# Designing a minibinder for a cysteine-rich CPCC domain-containing protein

The surface this binder covers is mostly helical, with a patch of aromatic side chains bordered by polar and charged ones. It belongs to the target, a cysteine-rich CPCC domain-containing protein. The 70-residue minibinder meets it with two helices and the loop between them.

Target sequence: MCIEFLHSEVVNFLNYNSLFTLNLKDRTITLYEDGFIDEESTELSKKQIFNKEILYSYQISPLIKNIYLESKIKEITGNDIKIIDHPDSEITGISCISCRYIVYENFDDSIFEICPVCYWQTDTLDEHGYSRLNKAYLSNYKNTSSCKEKIKQFKDIYVRK

Starting binder: GEYRVRLEDDSPEFQAIRLKIYDYKDLDEEEFVEEESLFVDYVRSLLRIVLGVDPSREAVKAIIREILSQ

Predicted structure:
Amino acid sequence: MCIEFLHSEVVNFLNYNSLFTLNLKDRTITLYEDGFIDEESTELSKKQIFNKEILYSYQISPLIKNIYLESKIKEITGNDIKIIDHPDSEITGISCISCRYIVYENFDDSIFEICPVCYWQTDTLDEHGYSRLNKAYLSNYKNTSSCKEKIKQFKDIYVRK
Amino acid sequence: GEYRVRLEDDSPEFQAIRLKIYDYKDLDEEEFVEEESLFVDYVRSLLRIVLGVDPSREAVKAIIREILSQ
């Protein structure tokens, strides 16, 4: 039987699932490196007071396609579900200037962020300038085997327009 | 209600939920069913997705306590 959910319900579950399936070692390292605990101690890191900090760090994008979210639910729970709102055609946002996938909610959110599809880091230069952050010209980066391989791996997660 | 009886059965769906709850207990042995625990919200989401039920937070807390007492 295929159970129906709102998009927001599925995203919320996936965020909590990421929090509560993070293994104790990785949780401890994350909290220590982010400065929330002052030693790499699993006894310190396992306290519930740090759950909100981990949850904030693992928030998934609202721009992810429904079919990808449904596949993650299947992978995690074994269950088939259907998301009944938020169709891919209604996803709007700012495209990565390299791969054109819609990966940013708005322009301000894109500044200095790394595209989750092709890994181009948005900077303030126009498309013709050399990017010091990416150590590349945009036109050259688009044609690298590294960029193409990343797109092949991640293209089914986000909408391209 | 009817979902309560199914959660107490040895059905494969309920056993999967029990395993998730047991896996978490190593993270915070003494605090995971407190009133403001995010784990309660996670288990509520899990029950909705796996079993298609939507119990209250208090019912979820009772379910967790019952499972861990076994």

All structures and binding effects here come from calculation rather than experiment. Each mutant makes its swaps in the best binder so far, the incumbent, and replaces it only if predicted to be better. Residues belong to the binder unless marked as the target's.

## 1. E31K and D41F

Problem: In the loop, the Glu31 backbone hydrogen-bonds to target Gln48, while Asp41 in helix 2 rests on target Tyr16. What do E31K and D41F do together?

Solution: Predicted binding is reduced. The mutant cannot be placed reliably on the target, so contacts cannot show which swap is responsible.

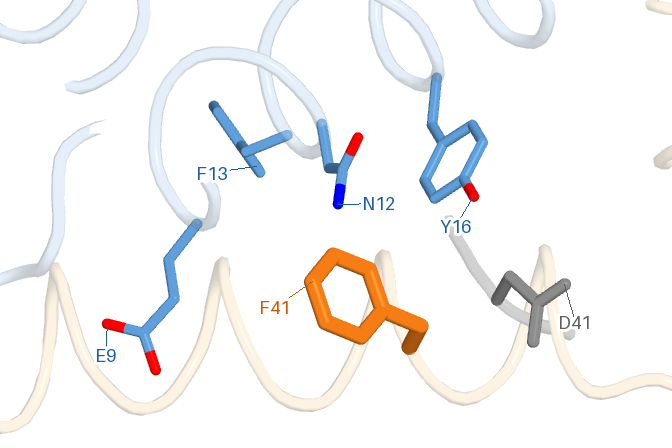
D41F beside target Glu9, Asn12, Phe13 and Tyr16, with the old side chain gray, the new one orange and target residues blue. Only one of the repeated predictions is pictured each time, with dashes for its possible hydrogen bonds; the discussion ignores those that don't recur across predictions.

## 2. F32A

Problem: Loop residue Phe32 grazes target Gln48. What happens when F32A removes its ring?

Solution: Predicted binding is essentially unchanged, and the incumbent stays. Ala32 makes no lasting contact and Asp28 stops leaning on target Gln48, suggesting that neither contact matters much here.

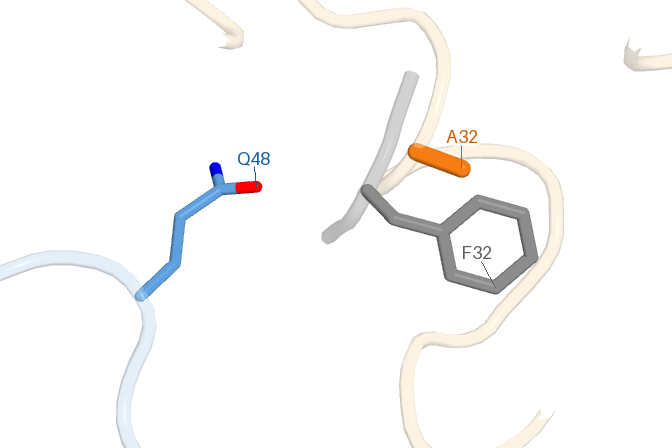
F32A beside target Gln48.

## 3. E36D

Problem: Glu36, in the loop, has no consistent partner on the target. Does shortening it with E36D matter?

Solution: Predicted binding is improved, and E36D is carried forward. Asp36 brushes target Gln48 and Asn51, while Asp28 loses its packing against target Gln48. The shorter chain may position its carboxylate better near these amides, though such light contacts explain little.

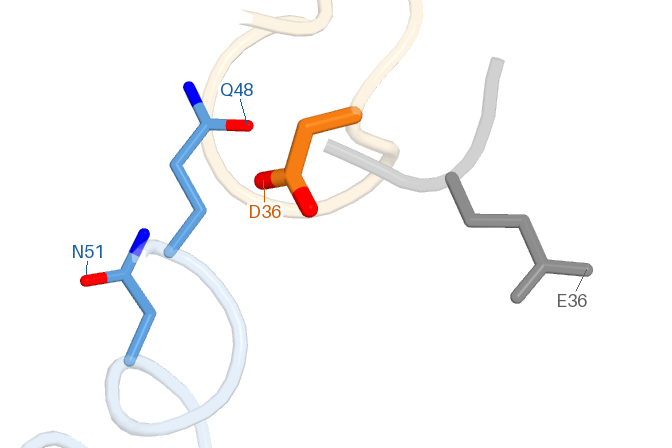
E36D beside target Gln48 and Asn51.

## 4. Y42I

Problem: Tyr42 in helix 2 lies against target Phe13, Tyr16, Asn17 and Phe20, hydrogen-bonding to that asparagine. How does Y42I fare?

Solution: The calculation strongly disfavors it and finds no dependable binding arrangement. Isoleucine is hydrophobic, but probably cannot replace a broad ring with a polar tip.

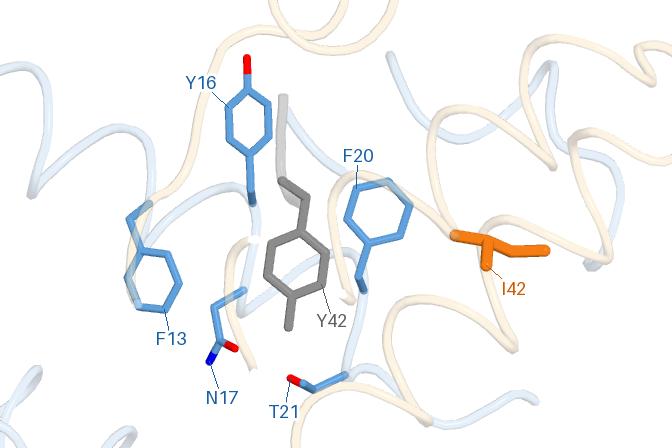
Y42I overlaid on the incumbent's pose, with target Phe13, Tyr16, Asn17, Phe20 and Thr21.

## 5. L46P

Problem: One turn further along helix 2, Leu46 presses on target Phe13. What follows from L46P?

Solution: The predicted effect is strongly negative, and the binder's placement becomes uncertain. Proline lacks the backbone NH that helical hydrogen bonding needs, so it likely distorts the main binding helix.

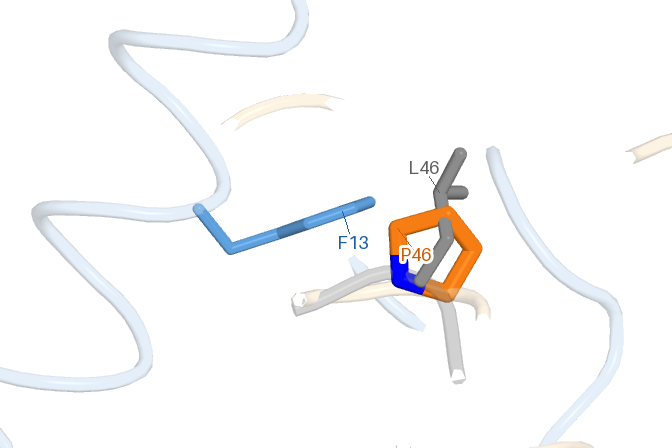
L46P overlaid on the incumbent's pose, with target Phe13.

## 6. F39M

Problem: Phe39 in helix 2 meets target Phe20. What is the effect of F39M?

Solution: This mutant is a much poorer predicted binder. Met39 still reaches target Phe20, and Phe32 settles against target Gln48. However, hydrogen bonds from Tyr24 to target Asn51 and from the Val50 backbone to target Asn79 disappear, and Leu27 leaves target Leu24. A rigid ring may brace the interface better than flexible methionine.

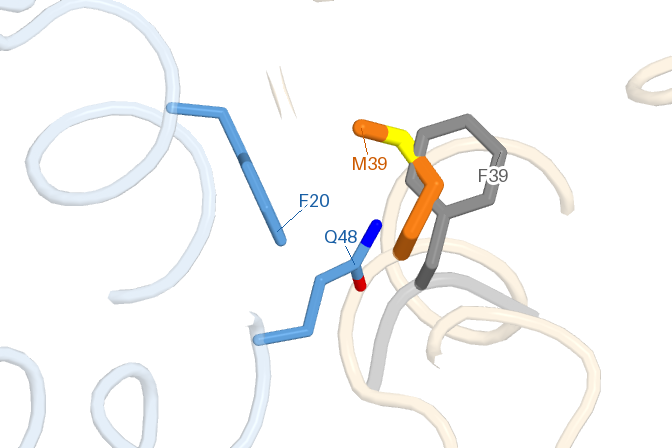
F39M beside target Phe20 and Gln48.

## 7. E31K and D36G

Problem: In the incumbent's loop, Glu31 forms a salt bridge with target Lys47, and Asp36 skims target Gln48 and Asn51. What comes of E31K with D36G?

Solution: Predicted binding is greatly reduced. Lys31 has a backbone hydrogen bond to target Gln48 but no salt bridge, and Gly36 holds no contact. Charge repulsion or a looser loop could each contribute.

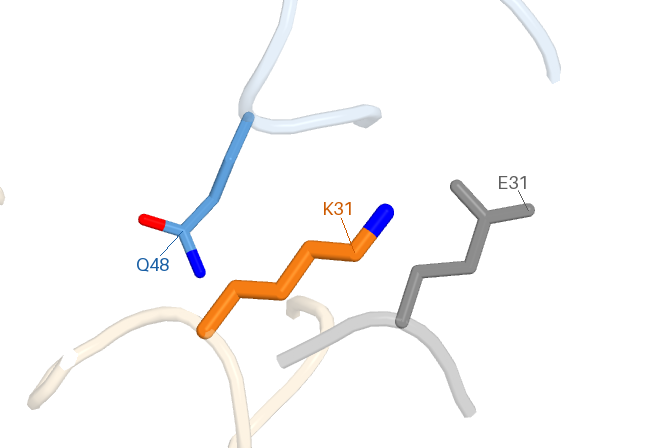
E31K beside target Gln48, with the old binder overlaid on the new pose.

## 8. K20R and V50F

Problem: Lys20 in helix 1 just reaches target Thr21. Val50 in helix 2 sits against target Thr77, its backbone hydrogen-bonded to target Asn79. How do K20R and V50F fare?

Solution: The calculation favors the pair, and both swaps join the incumbent. Arg20 grazes target Asn17 and Ile76, while Phe50 keeps valine's contacts. Leu27 gains packing against target Arg27, and Glu31 hydrogen-bonds to the backbone of target Gln48. The larger side chains may seat the binder better, but neither can be credited alone.

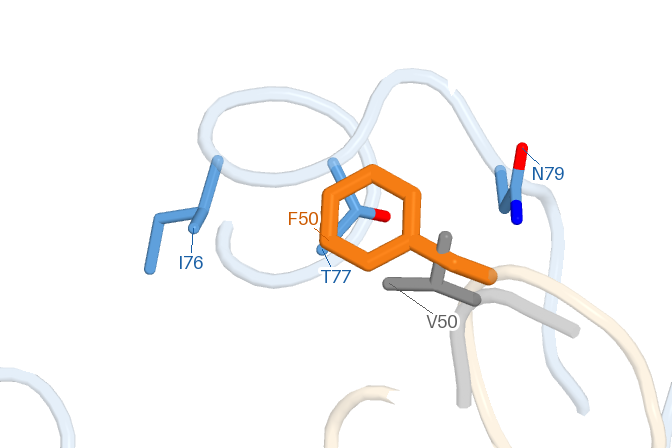
V50F beside target Ile76, Thr77 and Asn79.

## 9. L27Y

Problem: Leu27 in helix 1 nestles against target Leu24 and Arg27. What does L27Y do?

Solution: The predicted effect is negative. Tyr27 keeps both partners and adds target Lys46, but Asp28 loses its packing against that lysine. Asp36 also gives up the packing against target Gln48 and hydrogen bond to target Asn51 that it has in the incumbent. The bulkier ring may displace the loop.

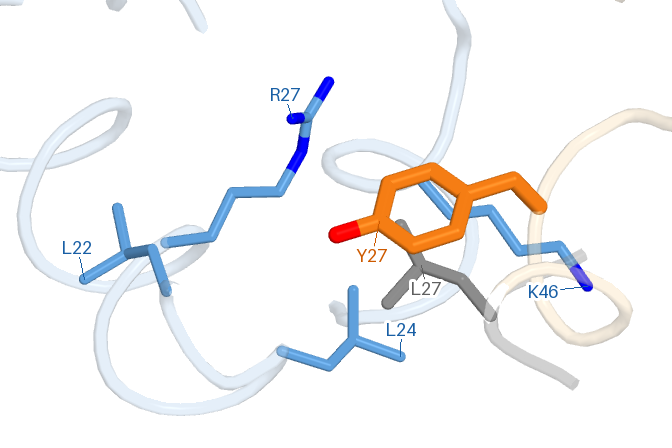
L27Y beside target Leu22, Leu24, Arg27 and Lys46.

## 10. I49G and F50V

Problem: In helix 2, Ile49 contacts target Phe5, Phe13, Ile73 and Thr77, and Phe50 shares that threonine. Both backbones hydrogen-bond to target Asn79. What about I49G with F50V?

Solution: Predicted binding is sharply reduced, with no well-defined complex. Earlier incumbents carry Val50, so suspicion falls on glycine, which removes hydrophobic bulk and tends to destabilize helices, though it is not tested alone.

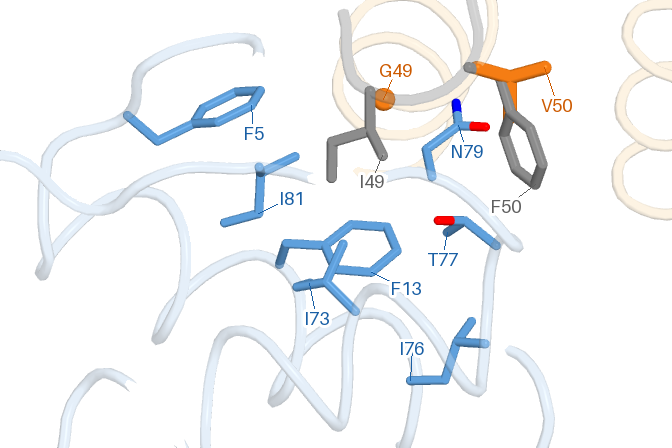
I49G and F50V overlaid on the incumbent's pose, with target Phe5, Phe13, Ile73, Ile76, Thr77, Asn79 and Ile81.

## 11. V33L and Y42F

Problem: Loop residue Val33 brushes target Gln48, while Tyr42 occupies the aromatic patch and hydrogen-bonds to target Asn17. What happens with V33L and Y42F?

Solution: The calculation heavily disfavors them. Phe42 lacks the hydrogen bond and the contact with target Phe13, and Leu33 has no stable partner. Leu27 shifts from target Leu24 and Arg27 to target Lys46. The missing hydroxyl is a plausible cause, although V33L may contribute.

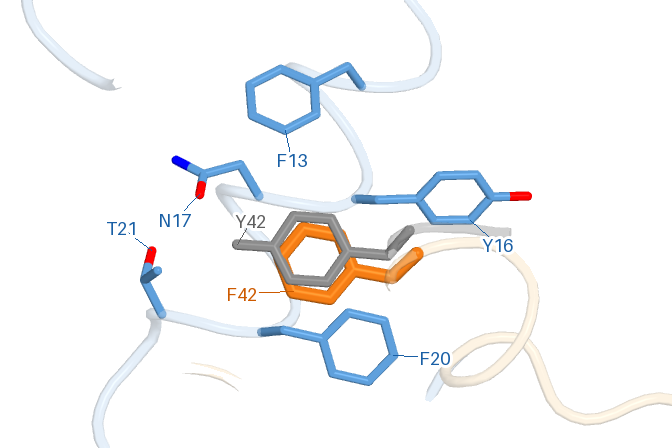
Y42F beside target Phe13, Tyr16, Asn17, Phe20 and Thr21.

## 12. D28Y

Problem: Asp28, in the loop, forms salt bridges with target Lys46 and Lys47. How does D28Y compare?

Solution: It gives a poorer predicted binder. Tyr28 hydrogen-bonds to target Arg27 and Asn51, and Glu29 pairs with target Lys46, but Glu31 lets go of target Gln48. The new contacts apparently do not compensate for removing an acid beside two lysines.

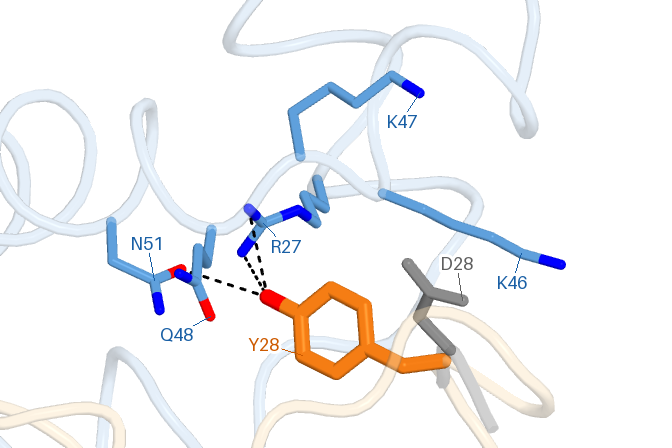
D28Y beside target Arg27, Lys46, Lys47, Gln48 and Asn51.

## 13. R20T

Problem: Arg20 in helix 1 makes glancing contact with target Asn17 and Ile76. Does R20T make a difference?

Solution: Predicted binding is reduced. Thr20 has no regular partner, and Asp28 turns toward target Gln48, losing its salt bridge to target Lys47. The effect may be indirect, since arginine's own contacts hardly explain it.

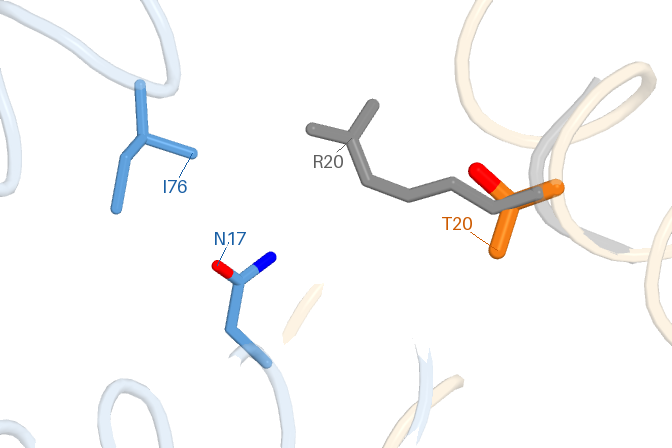
R20T beside target Asn17 and Ile76.

## 14. D36Q and F50L

Problem: Asp36 now lies against target Gln48 and hydrogen-bonds to target Asn51, while Phe50 meets target Thr77 and Asn79. What do D36Q and F50L bring?

Solution: The predicted effect is large and negative. Gln36 loses both contacts, and Leu50 stays on target Thr77 without the backbone hydrogen bond to target Asn79. Either loss could be responsible.

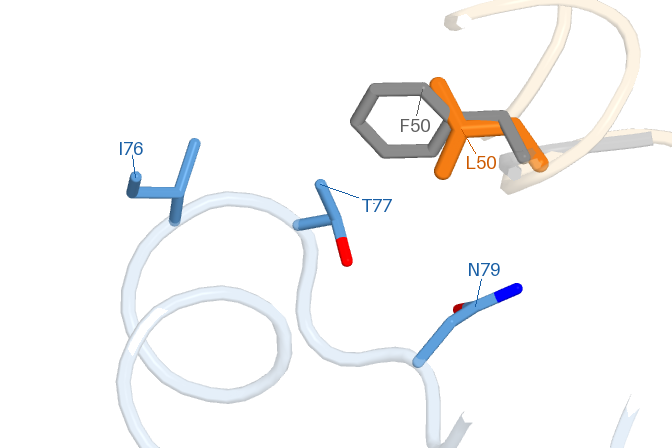
F50L beside target Ile76, Thr77 and Asn79.

## 15. D36N

Problem: Asp36 links the loop to target Gln48 and Asn51. What if D36N keeps its shape and removes its charge?

Solution: The mutant is a far poorer predicted binder. Asn36 still touches target Gln48 and hydrogen-bonds there instead of to target Asn51, while Asp28 loses its salt bridge to target Lys47. Given the earlier preference over glutamate, this position seems to need both short reach and a carboxylate.

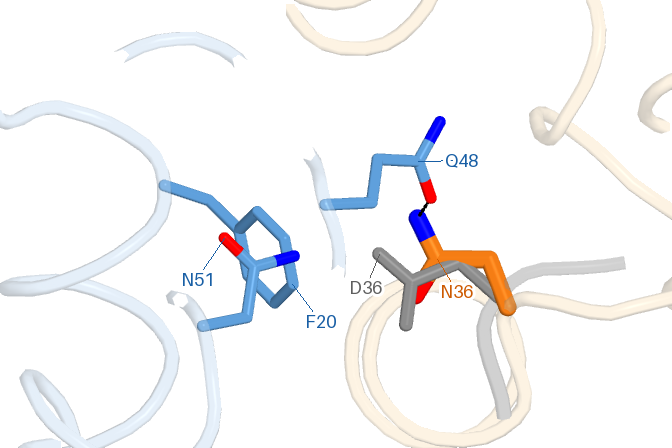
D36N beside target Phe20, Gln48 and Asn51.

## 16. Y42L

Problem: From helix 2, Tyr42 spans target Phe13, Tyr16, Asn17 and Phe20. What does Y42L yield?

Solution: Predicted binding is greatly reduced, and no trustworthy placement emerges. Leucine suits helices better than isoleucine, so the shared problem is probably the loss of tyrosine's ring and hydroxyl.

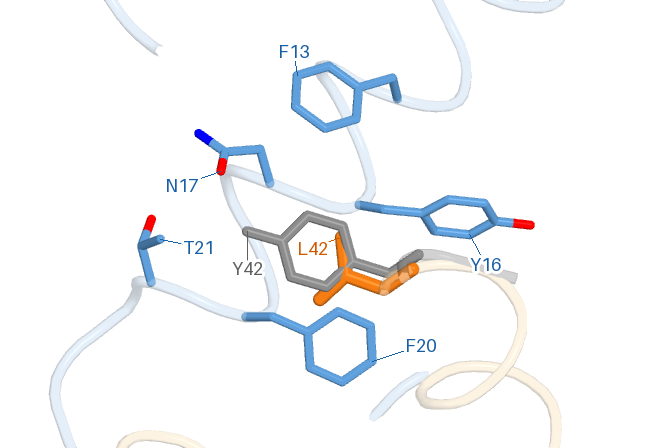
Y42L overlaid on the incumbent's pose, with target Phe13, Tyr16, Asn17, Phe20 and Thr21.

## 17. F32L

Problem: Phe32 lightly contacts target Gln48 from the loop. How does F32L fare?

Solution: It is disfavored by the calculation. Leu32 keeps the light contact, but Leu27 leaves target Leu24 and Arg27, and Tyr24 moves its hydrogen bond from target Asn51 to the backbone of target Phe20. Local contacts do not explain why alanine is tolerated in the starting binder while leucine is not here.

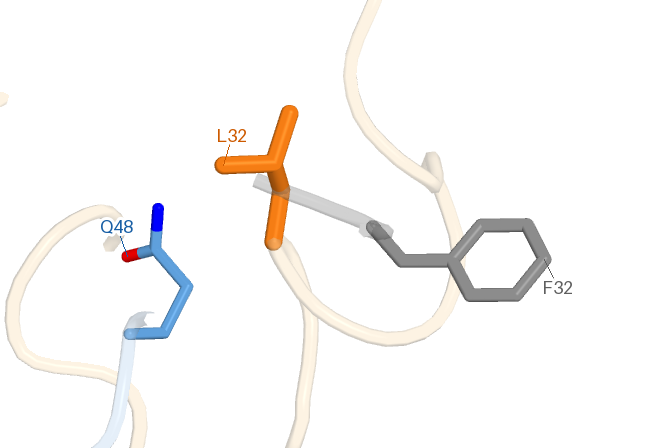
F32L beside target Gln48.

## 18. F32N and L38H

Problem: Phe32 skims target Gln48, and Leu38 in helix 2 fits among target Tyr16, Phe20, Asn51, Lys52 and Leu55. What results from F32N with L38H?

Solution: Predicted binding is reduced. Asn32 still skims target Gln48, but His38 loses target Asn51 and Lys52, and Asp28 no longer pairs with target Lys47. Flat, polar histidine may fit less well than leucine, though the swaps cannot be separated.

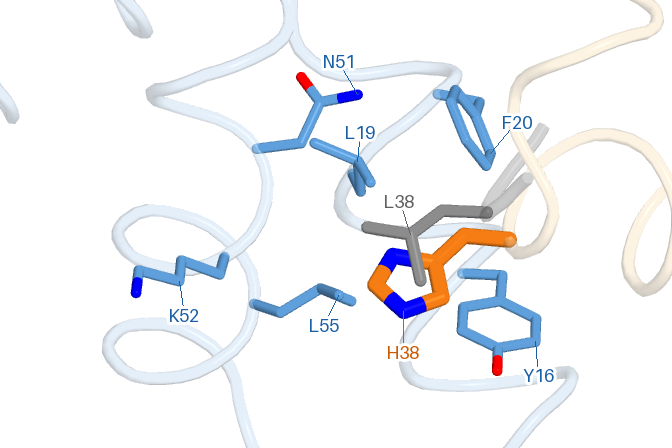
L38H beside target Tyr16, Leu19, Phe20, Asn51, Lys52 and Leu55.

## 19. D36T

Problem: Loop residue Asp36 engages target Gln48 and Asn51. What is the effect of D36T?

Solution: The calculation strongly disfavors it. Thr36 holds neither partner, Leu27 parts from target Leu24 and Arg27, and Glu31 loses its hydrogen bond to target Gln48. A branched, neutral side chain presumably cannot anchor the loop as aspartate does.

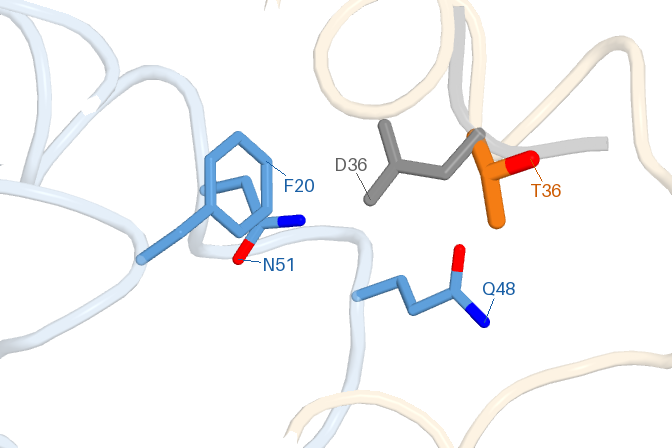
D36T beside target Phe20, Gln48 and Asn51.

## What this target wants from a binder

The best design is mutant 8, which carries K20R, E36D and V50F. It is a far better predicted binder than the start, and its interface is modelled with confidence.

Final binder: GEYRVRLEDDSPEFQAIRLRIYDYKDLDEEEFVEEDSLFVDYVRSLLRIFLGVDPSREAVKAIIREILSQ

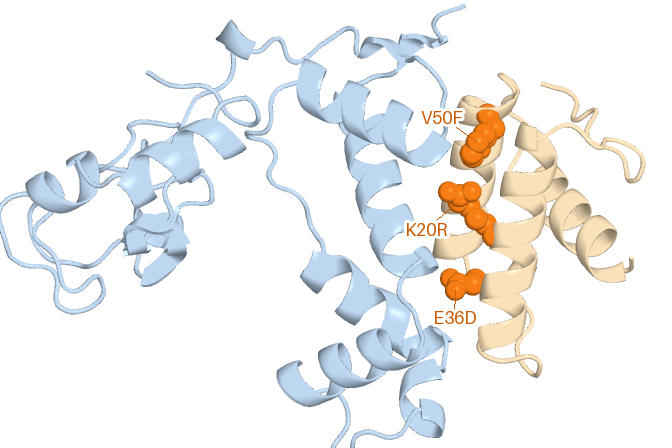
The final complex, with the target pale blue, the binder pale orange and the K20R, E36D and V50F side chains as orange spheres.

Along helix 2, the predictions favor aromatic and hydrophobic side chains against target Phe13, Tyr16 and Phe20: leucine at 38 and 46, phenylalanine at 39, and tyrosine at 42, which also hydrogen-bonds to target Asn17. Ile49 extends this surface toward target Phe5 and Ile73, and the backbone at 49 and 50 bonds to target Asn79. Phe50 and Arg20 are favored as a pair.

At the polar edge, the predictions favor short acids in the loop: Asp36 beside target Gln48 and Asn51, and Asp28 beside target Lys46 and Lys47. Nearby, leucine is preferred to tyrosine at 27, against target Leu24 and Arg27.

The predictions argue against aliphatic replacements at 39 or 42, proline or glycine in helix 2, and neutral residues at 28 or 36. They also caution against judging a swap by its own new contacts, which can come at the expense of its neighbours'.